# Designing a nanobody against prefoldin subunit 6

The target is prefoldin subunit 6 from Mamiellaceae, a component of a chaperone that handles unfolded proteins. Its binding site combines two helices with the strands and loops that connect them.

Target sequence: MGSAFKSMQDKLAVESNDFQALQKDLNRSMSNRQQFVQQYNENDMVFKELEKLEEDANVFKLIGPVLIKQDLVEAKSNVGKRLEFITNETERLDKMVKSLENKQETKHREITELQKKVQALAAQQA

Starting nanobody: QVQLVETGGGLVQAGGSLRLSCAASGRTSSIRYMAWFRQAPGTEREFVALISRGGSTYYADSVKGRFVISRDNDKNMAYLQMNSLKSEDTAIYYCGAATKGFSSDGIIYIAFDYWGQGTQVTVSS

Backbone model:
Amino acid sequence: MGSAFKSMQDKLAVESNDFQALQKDLNRSMSNRQQFVQQYNENDMVFKELEKLEEDANVFKLIGPVLIKQDLVEAKSNVGKRLEFITNETERLDKMVKSLENKQETKHREITELQKKVQALAAQQA
Amino acid sequence: QVQLVETGGGLVQAGGSLRLSCAASGRTSSIRYMAWFRQAPGTEREFVALISRGGSTYYADSVKGRFVISRDNDKNMAYLQMNSLKSEDTAIYYCGAATKGFSSDGIIYIAFDYWGQGTQVTVSS
């Protein structure tokens, strides 16, 4: 059991940990993206229901214990701005997911090459 | 369809009390909120009190502490107990029902789609 073999095995462990950190970041970004997709669907339903109301509809906004008369045009605008924000965040997360996928693929190739070196070194030590 | 009928209006002296009733009929299981509004001559209809199906209550600042809204889900009734009445409480009181509530990010939008005919409350000094 030479120190060169041990040193190479330690490098492989570090690189494998880095790969797993990338996978963790990728999973987090995909989970965040799915949450925004769900929020979009909920807000889109609200927007569509507000669009069905007559111009003179008596609409109120209930926030916790507070009831506030709500102008219908303002309600549509506020929900529309929320939809815009969600769309922008989903696009940002799509770019992040793609970047993480590319980094993970590169790291995978590096680990594969390092595994071959470790195997070759093990054969030399035998 | 939902129909609403208000009763209990009348003439009362300042400082007195009056109880309004609102009877709902038709597809009453679809009602999520019941509310009282009022309108004095030359003014817009204003919110007075609201009650959810679960019994949560909300009041306009002008009536808080003096008026109490309640409901009897079995009888499909909403009530407005009006105490310590003032001349400025004089108005036609309307019962409203909302069958729609839209929720997003902890905000509920309530649209009142059914109304009663109104009942007159007159507070004399």
């Amino acid at each position: 059991m030479g120190s060169a073999f041990k040193s190479m095995q330690d490098k492989l462990a570090v690189e494998s940990n880095d790969f797993q950190a990338l996978q963790k970041d990728l999973n987090r970004s995909m989970s965040n993206r799915q949450q925004f997709v769900q929020q979009y669907n909920e807000n889109d339903m609200v927007f569509k229901e507000l669009e069905k109301l007559e111009e003179d509809a008596n609409v109120f906004k209930l926030i916790g214990p507070v009831l506030i008369k709500q102008d219908l045009v303002e309600a549509k605008s506020n929900v529309g701005k929320r939809l815009e924000f969600i769309t922008n965040e989903t696009e940002r997360l799509d770019k992040m997911v793609k970047s993480l996928e590319n980094k993970q693929e590169t790291k995978h190739r590096e680990i594969t090459e390092l595994q071959k070196k470790v195997q070759a070194l093990a054969a030399q030590q035998a | 369809q939902v129909q609403l009928v208000e009763t209990g209006g009348g003439l009362v002296q300042a400082g007195g009390s009056l109880r309004l009733s609102c009877a709902a009929s038709g597809r009453t299981s679809s009602i999520r909120y019941m509310a009282w509004f009022r309108q004095a001559p030359g003014t817009e209809r204003e919110f007075v009190a609201l009650i959810s199906r679960g019994g949560s209550t909300y009041y306009a600042d002008s009536v808080k502490g003096r008026f109490v809204i309640s409901r009897d889900n079995d009888k499909n009734m909403a009530y407005l107990q009006m105490n310590s009445l003032k001349s400025e409480d004089t108005a036609i009181y309307y019962c409203g029902a909302a069958t729609k509530g839209f929720s997003s990010d902890g905000i509920i939008y309530i649209a009142f789609d059914y109304w009663g005919q109104g009942t007159q409350v007159t507070v004399s000094s």

Numbering runs sequentially along each chain, without an antibody scheme. Every structure and outcome here is predicted, and none is measured.

The nanobody's CDR3 runs along the target strand around F60 and L62 and reaches the helices, supported by CDR2 and the framework. Mutations are in the binder, in CDR3 unless noted. Each mutant is compared with the working design, the best so far.

## 1. A98V + I108W

A98 has no stable target contact, while I108 rests against target L62 and shares a backbone hydrogen bond with it. The variant looks like a worse binder in the prediction. It has no reliable pose, so the cause is unclear.

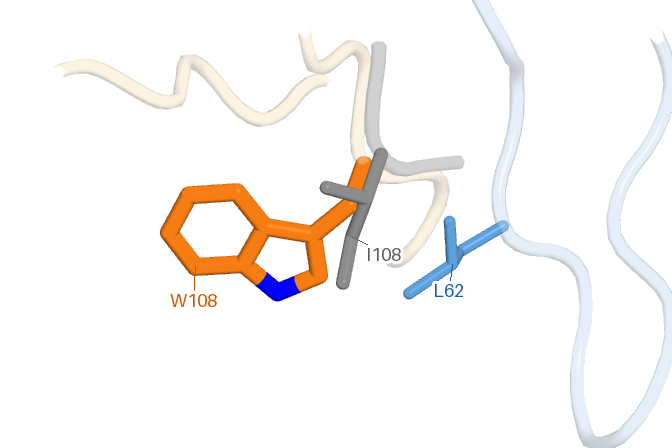
I108W beside target L62, with the old side chain gray, the new one orange and the target blue. Throughout, dashed lines are the polar contacts of just the one model drawn; the description keeps to bonds found in a majority of the models.

## 2. L50Q + F112V

Binder L50, in CDR2, touches target L67. F112 lies against target F60 and bonds to the backbone of target N58. Once both mutations are introduced, predicted binding becomes far weaker, with no dependable placement. Disturbing two hydrophobic contacts together may be the cause.

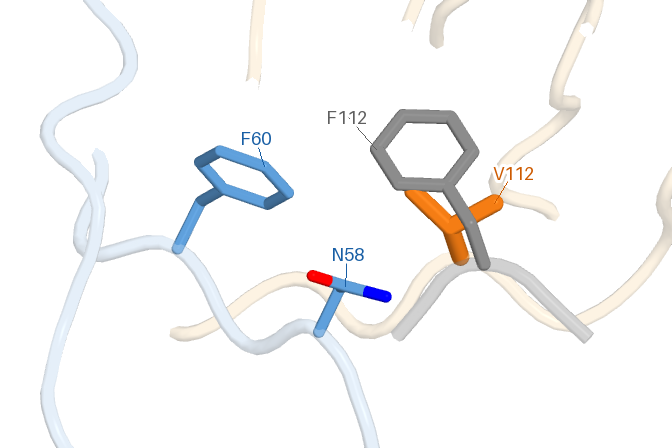
F112V with target N58 and F60.

## 3. F102L + S103K

F102 contacts target V46 and E49, and S103 only grazes V46. The variant shows better predicted binding and becomes the working design. L102 keeps both contacts and adds target L50, while binder S104 gains V46. K103 stays peripheral. Leucine may fit this helical surface better, though the two mutations are not separated.

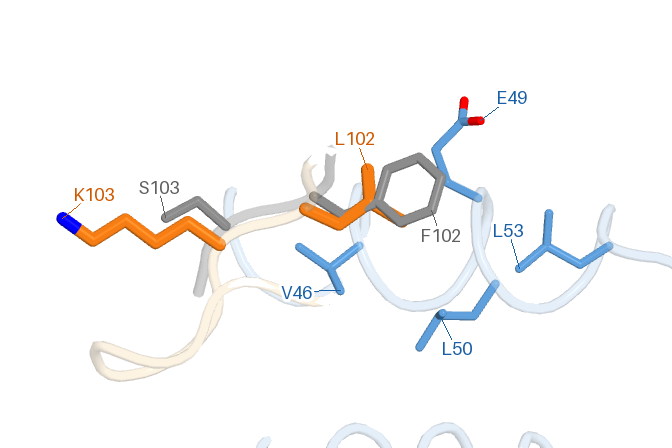
F102L + S103K with target V46, E49, L50 and L53.

## 4. Y109N + F112R

Y109 sits among target K61, Q70, A75 and V79, and F112 meets target N58 and F60. The variant is predicted to perform far worse than the working design. No convincing complex emerges, plausibly because polar groups replace rings on largely nonpolar surfaces.

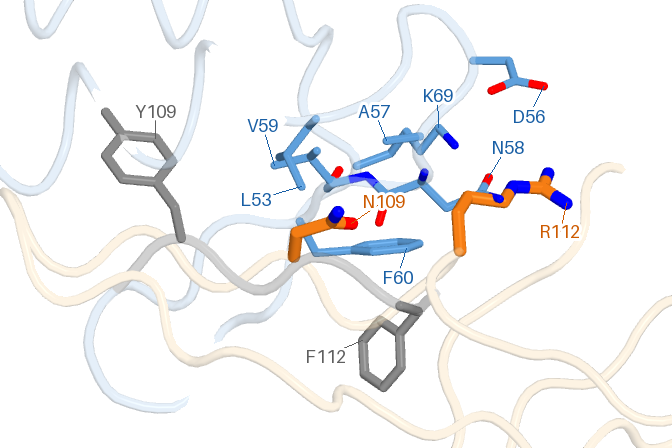
Y109N + F112R, laid onto the earlier pose, with target L53, N58, V59, F60 and their neighbors.

## 5. S104G + F112Y

S104 hydrogen-bonds to target N43 and touches V46, while F112 lies on target F60. This looks like a far worse binder in the prediction, and its pose is uncertain. Glycine may loosen the loop, or the tyrosine hydroxyl may fit poorly.

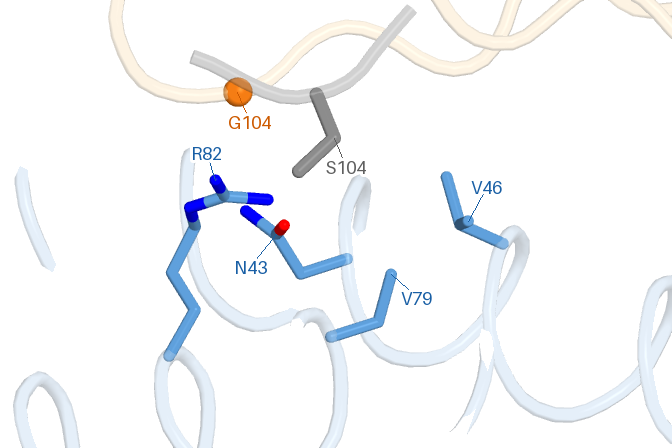
S104G with target N43, V46, V79 and R82.

## 6. D105S + I110V

D105 forms a salt bridge with target R82. I110 bonds to the backbone of target F60 and touches L62. With these mutations, the nanobody becomes a weaker predicted binder. S105 has no lasting contact, and V110 keeps the backbone bond but loses L62. Either the missing charge or the shorter side chain could be responsible.

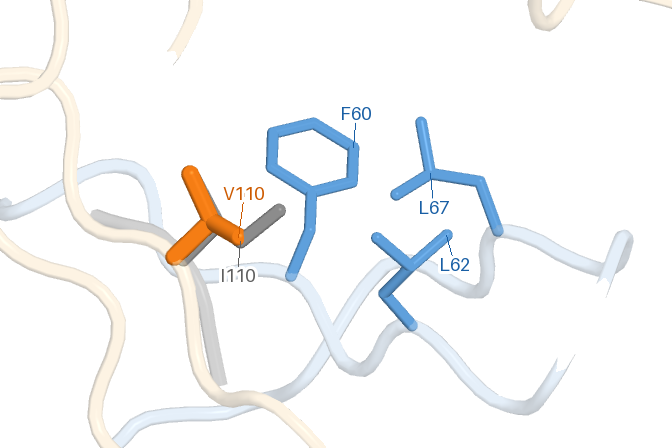
I110V with target F60, L62 and L67.

## 7. I107Y + A111L

I107 leans on target K61 and I63, and A111 on target L53. The variant shows poorer predicted binding. Both larger residues keep those partners, but neighbors shift: binder L102 trades target L50 for M45, Y109 trades Q70 for V46, and S104 loses V46. The added bulk may unsettle the loop.

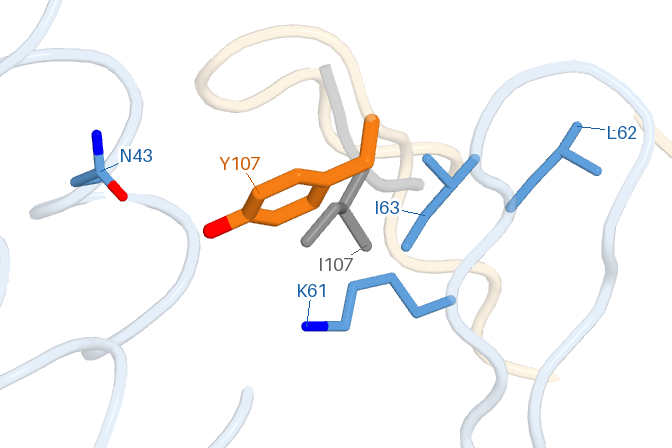
I107Y with target N43, K61, L62 and I63.

## 8. Y58V + L102F + S104K

Binder Y58, in CDR2, covers target L62 and P65. L102 touches target V46, E49 and L50, and S104 bonds to N43. The variant's modelled performance is far worse, with no trustworthy pose. Phenylalanine at 102 is compatible with the starting complex, so suspicion falls on the lost tyrosine ring or the long, charged lysine.

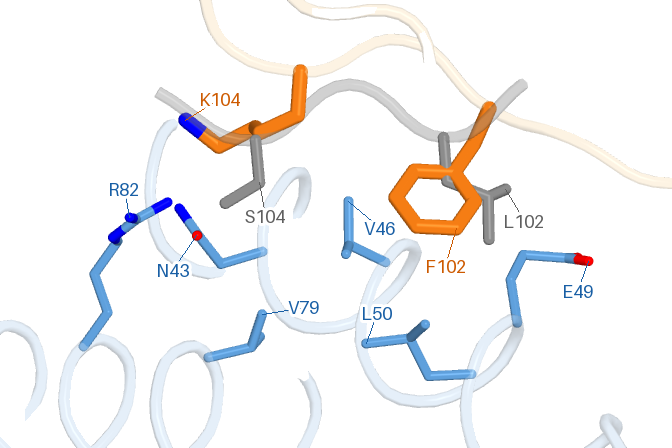
S104K + L102F with target N43, V46, E49, L50, V79 and R82.

## 9. S104D + F112N

S104 contacts target N43 and V46, and F112 contacts target N58 and F60. The computed result looks like a far worse binder, without a settled pose. Aspartate may be repelled by target E42, and asparagine may suit the surface of F60 poorly.

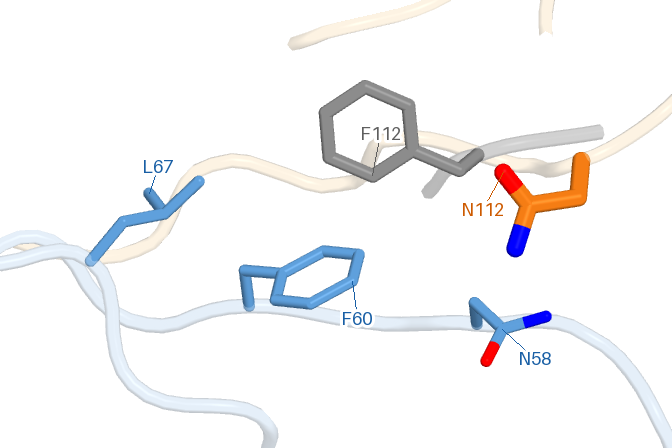
F112N with target N58, F60 and L67.

## 10. I108L + Y109E

I108 pairs with target L62, and Y109 lies beside target K61, Q70, A75 and V79. Once these mutations are made, predicted binding is far weaker and no pose is credible. Leucine is a conservative replacement, so a charge among nonpolar residues at 109 is the likelier problem.

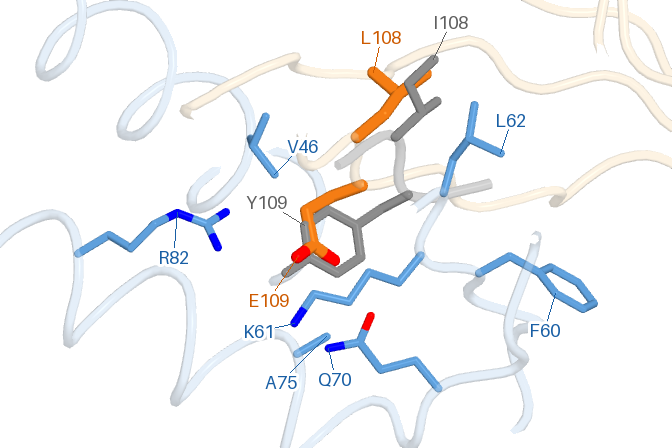
Y109E + I108L with target V46, F60, K61, L62, Q70, A75 and R82.

## 11. Y109W + A111N

Y109 touches target K61, Q70, A75 and V79, while A111 touches target L53. The variant shows better predicted binding and is carried forward.

W109 gives up Q70 but adds target V46, L50 and V59, and N111 adds V59. The larger ring probably fills the pocket between helices and strand more completely, although asparagine may also contribute. The gain comes even though binder S104 trades its N43 hydrogen bond and V46 contact for target E42, and binder K100 approaches the like-charged target K52.

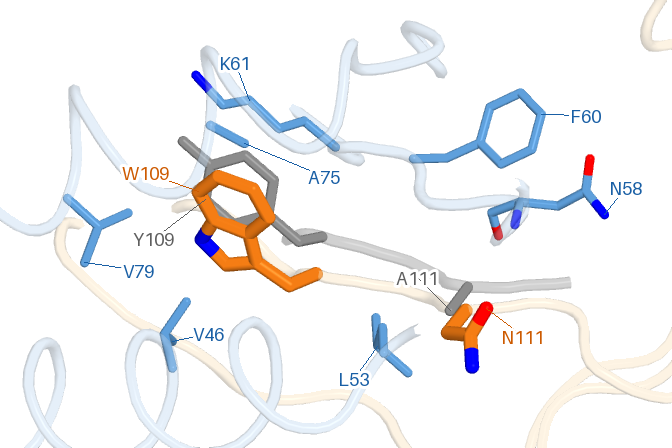
Y109W + A111N with target V46, L53, N58, F60, K61, A75 and V79.

## 12. S56N + I108W

S56, in CDR2, has no regular target contact, and I108 meets target L62 through both backbone and side chain. The variant is predicted to perform on par with the working design, which is retained. N56 stays unengaged, and W108 keeps only the backbone bond, suggesting that this bond matters more than the side chain.

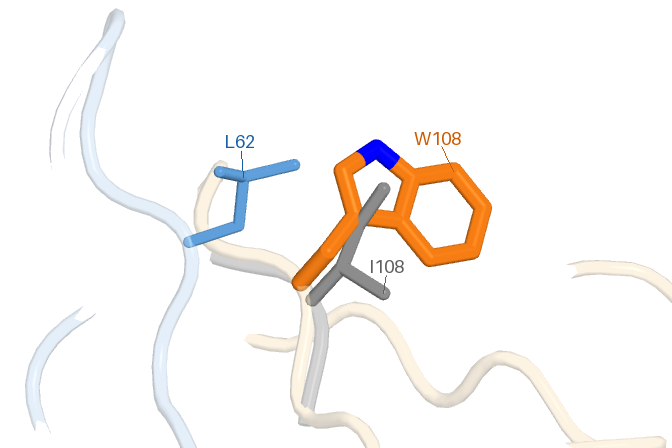
I108W with target L62.

## 13. S56N + I107G + I108W

The previous pair returns with a mutation of I107, which touches target K61 and I63. The prediction looks neither better nor worse, so the working design stays. G107 merely brushes target L62, while binder S104 regains its bond to target N43 and W109 reaches Q70. The side chain at 107 seems dispensable here, perhaps because these gains compensate.

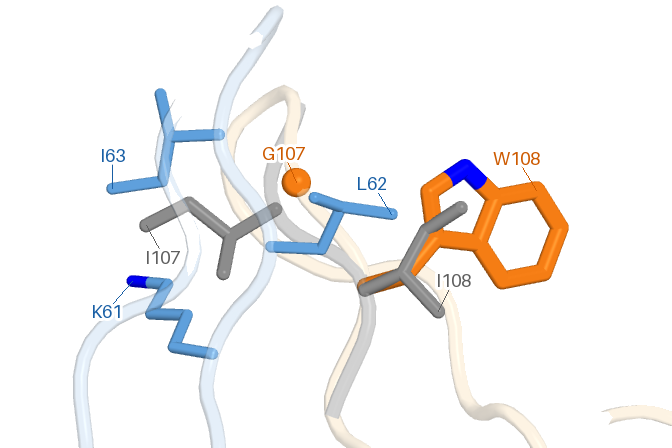
I108W + I107G with target K61, L62 and I63.

## 14. A98V + I108W + F112P

A98 makes no consistent contact, I108 pairs with target L62, and F112 engages target N58 and F60. With all three mutations, the nanobody becomes a tighter predicted binder and the new working design.

V98 remains unengaged, W108 keeps the backbone bond, and P112 only skims N58. In the framework, F37 gains target N58 as W115 loses it, and E44 forms a salt bridge with target K69. Binder I110 shifts from target L62 to L67. Proline may stiffen the loop in a useful shape. However, mutant 1 tests the other two mutations on a different background, so proline's share is uncertain.

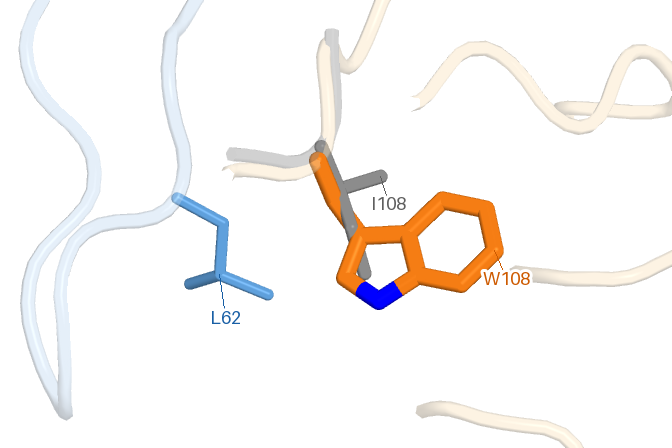
I108W with target L62.

## 15. D105H + W109L + N111D

D105 pairs with target R82, and W109 fills the pocket around target V46, L50 and V79. N111 touches target L53 and V59 and bonds to the backbone of N58. The variant shows far poorer predicted binding and cannot be placed reliably. A lost salt bridge, an underfilled pocket and a new charge may all contribute.

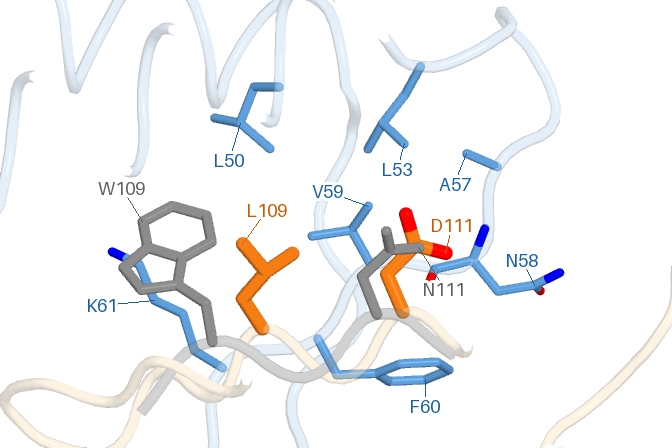
W109L + N111D, laid onto the earlier pose, with target L50, L53, N58, V59, K61 and their neighbors.

## 16. Y58L + D105E + W109F

Binder Y58 covers target L62 and P65, D105 pairs with target R82, and W109 occupies the pocket. The variant is computed to perform far worse, with no secure pose. Charge and hydrophobic character are largely preserved, so size and shape probably matter at one or more of these positions.

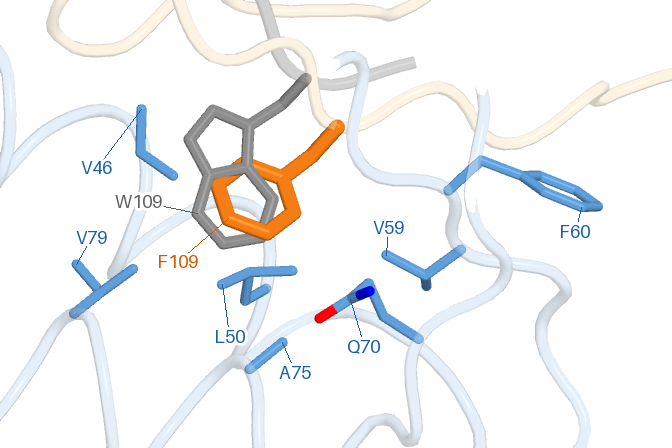
W109F with target V46, L50, V59, F60, Q70, A75 and V79.

## 17. S104P + I110V + N111S

S104 touches target E42 and N43, I110 meets F60 and L67, and N111 meets L53, N58 and V59. This looks like a far worse binder in the model, and its position is unresolved. Proline could distort the loop, while the shorter side chains could lose their reach.

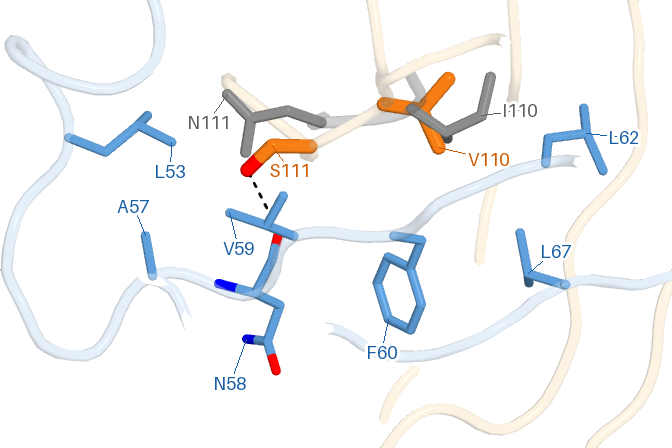
I110V + N111S with target L53, A57, N58, V59, F60, L62 and L67.

## 18. D105Y + W108Y

D105 holds the salt bridge to target R82, and W108 the backbone bond to target L62. Once both become tyrosine, predicted binding is weaker. Y108 keeps its bond. Y105 hydrogen-bonds to target Q39 and touches N43, R82 and I86, while binder S104 loses E42 and N43. The broader contact apparently fails to repay the lost charge pair, though position 108 may share the cost.

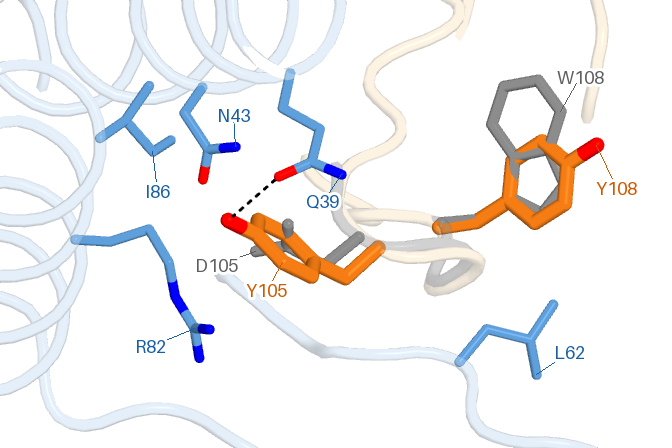
D105Y + W108Y with target Q39, N43, L62, R82 and I86.

## What this target wants from a binder

The best design is mutant 14, carrying A98V + F102L + S103K + I108W + Y109W + A111N + F112P. It is predicted to bind far better than the start, with moderate confidence in its interface.

Final sequence: QVQLVETGGGLVQAGGSLRLSCAASGRTSSIRYMAWFRQAPGTEREFVALISRGGSTYYADSVKGRFVISRDNDKNMAYLQMNSLKSEDTAIYYCGAVTKGLKSDGIWWINPDYWGQGTQVTVSS

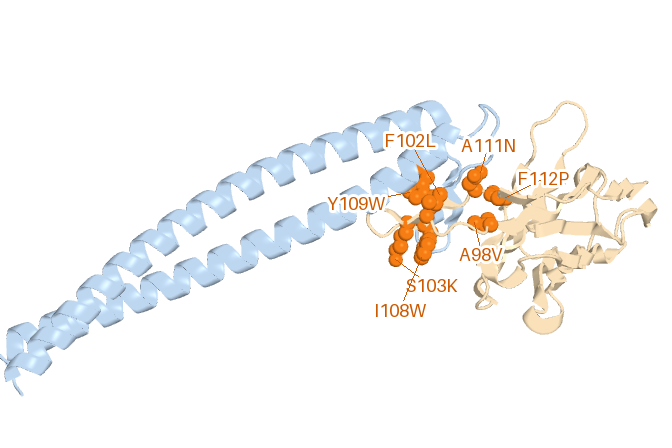
The final complex, with the target pale blue, the binder pale orange and the changed side chains as orange spheres.

The predictions favor a CDR3 whose backbone pairs with target L62 and F60 through positions 108 and 110. They favor tryptophan at 109 in the largely nonpolar pocket, flanked by isoleucine at 110 and asparagine at 111. Along the helices, they favor leucine at 102, a small serine at 104 and aspartate at 105 facing target R82. Binder K100 and E44 add salt bridges to target E49 and K69.

Outside CDR3, the favored designs keep binder F37, F47, L50 and Y58 as hydrophobic cover for target F60, L62, P65 and L67. Positions 107 and 108 appear more forgiving. At 112, proline is the only replacement found in an improved design.

The predictions argue against smaller or charged residues at 109, shortening 110, and replacing S104 or D105. Because every mutant combines mutations, these single-position preferences remain inferences.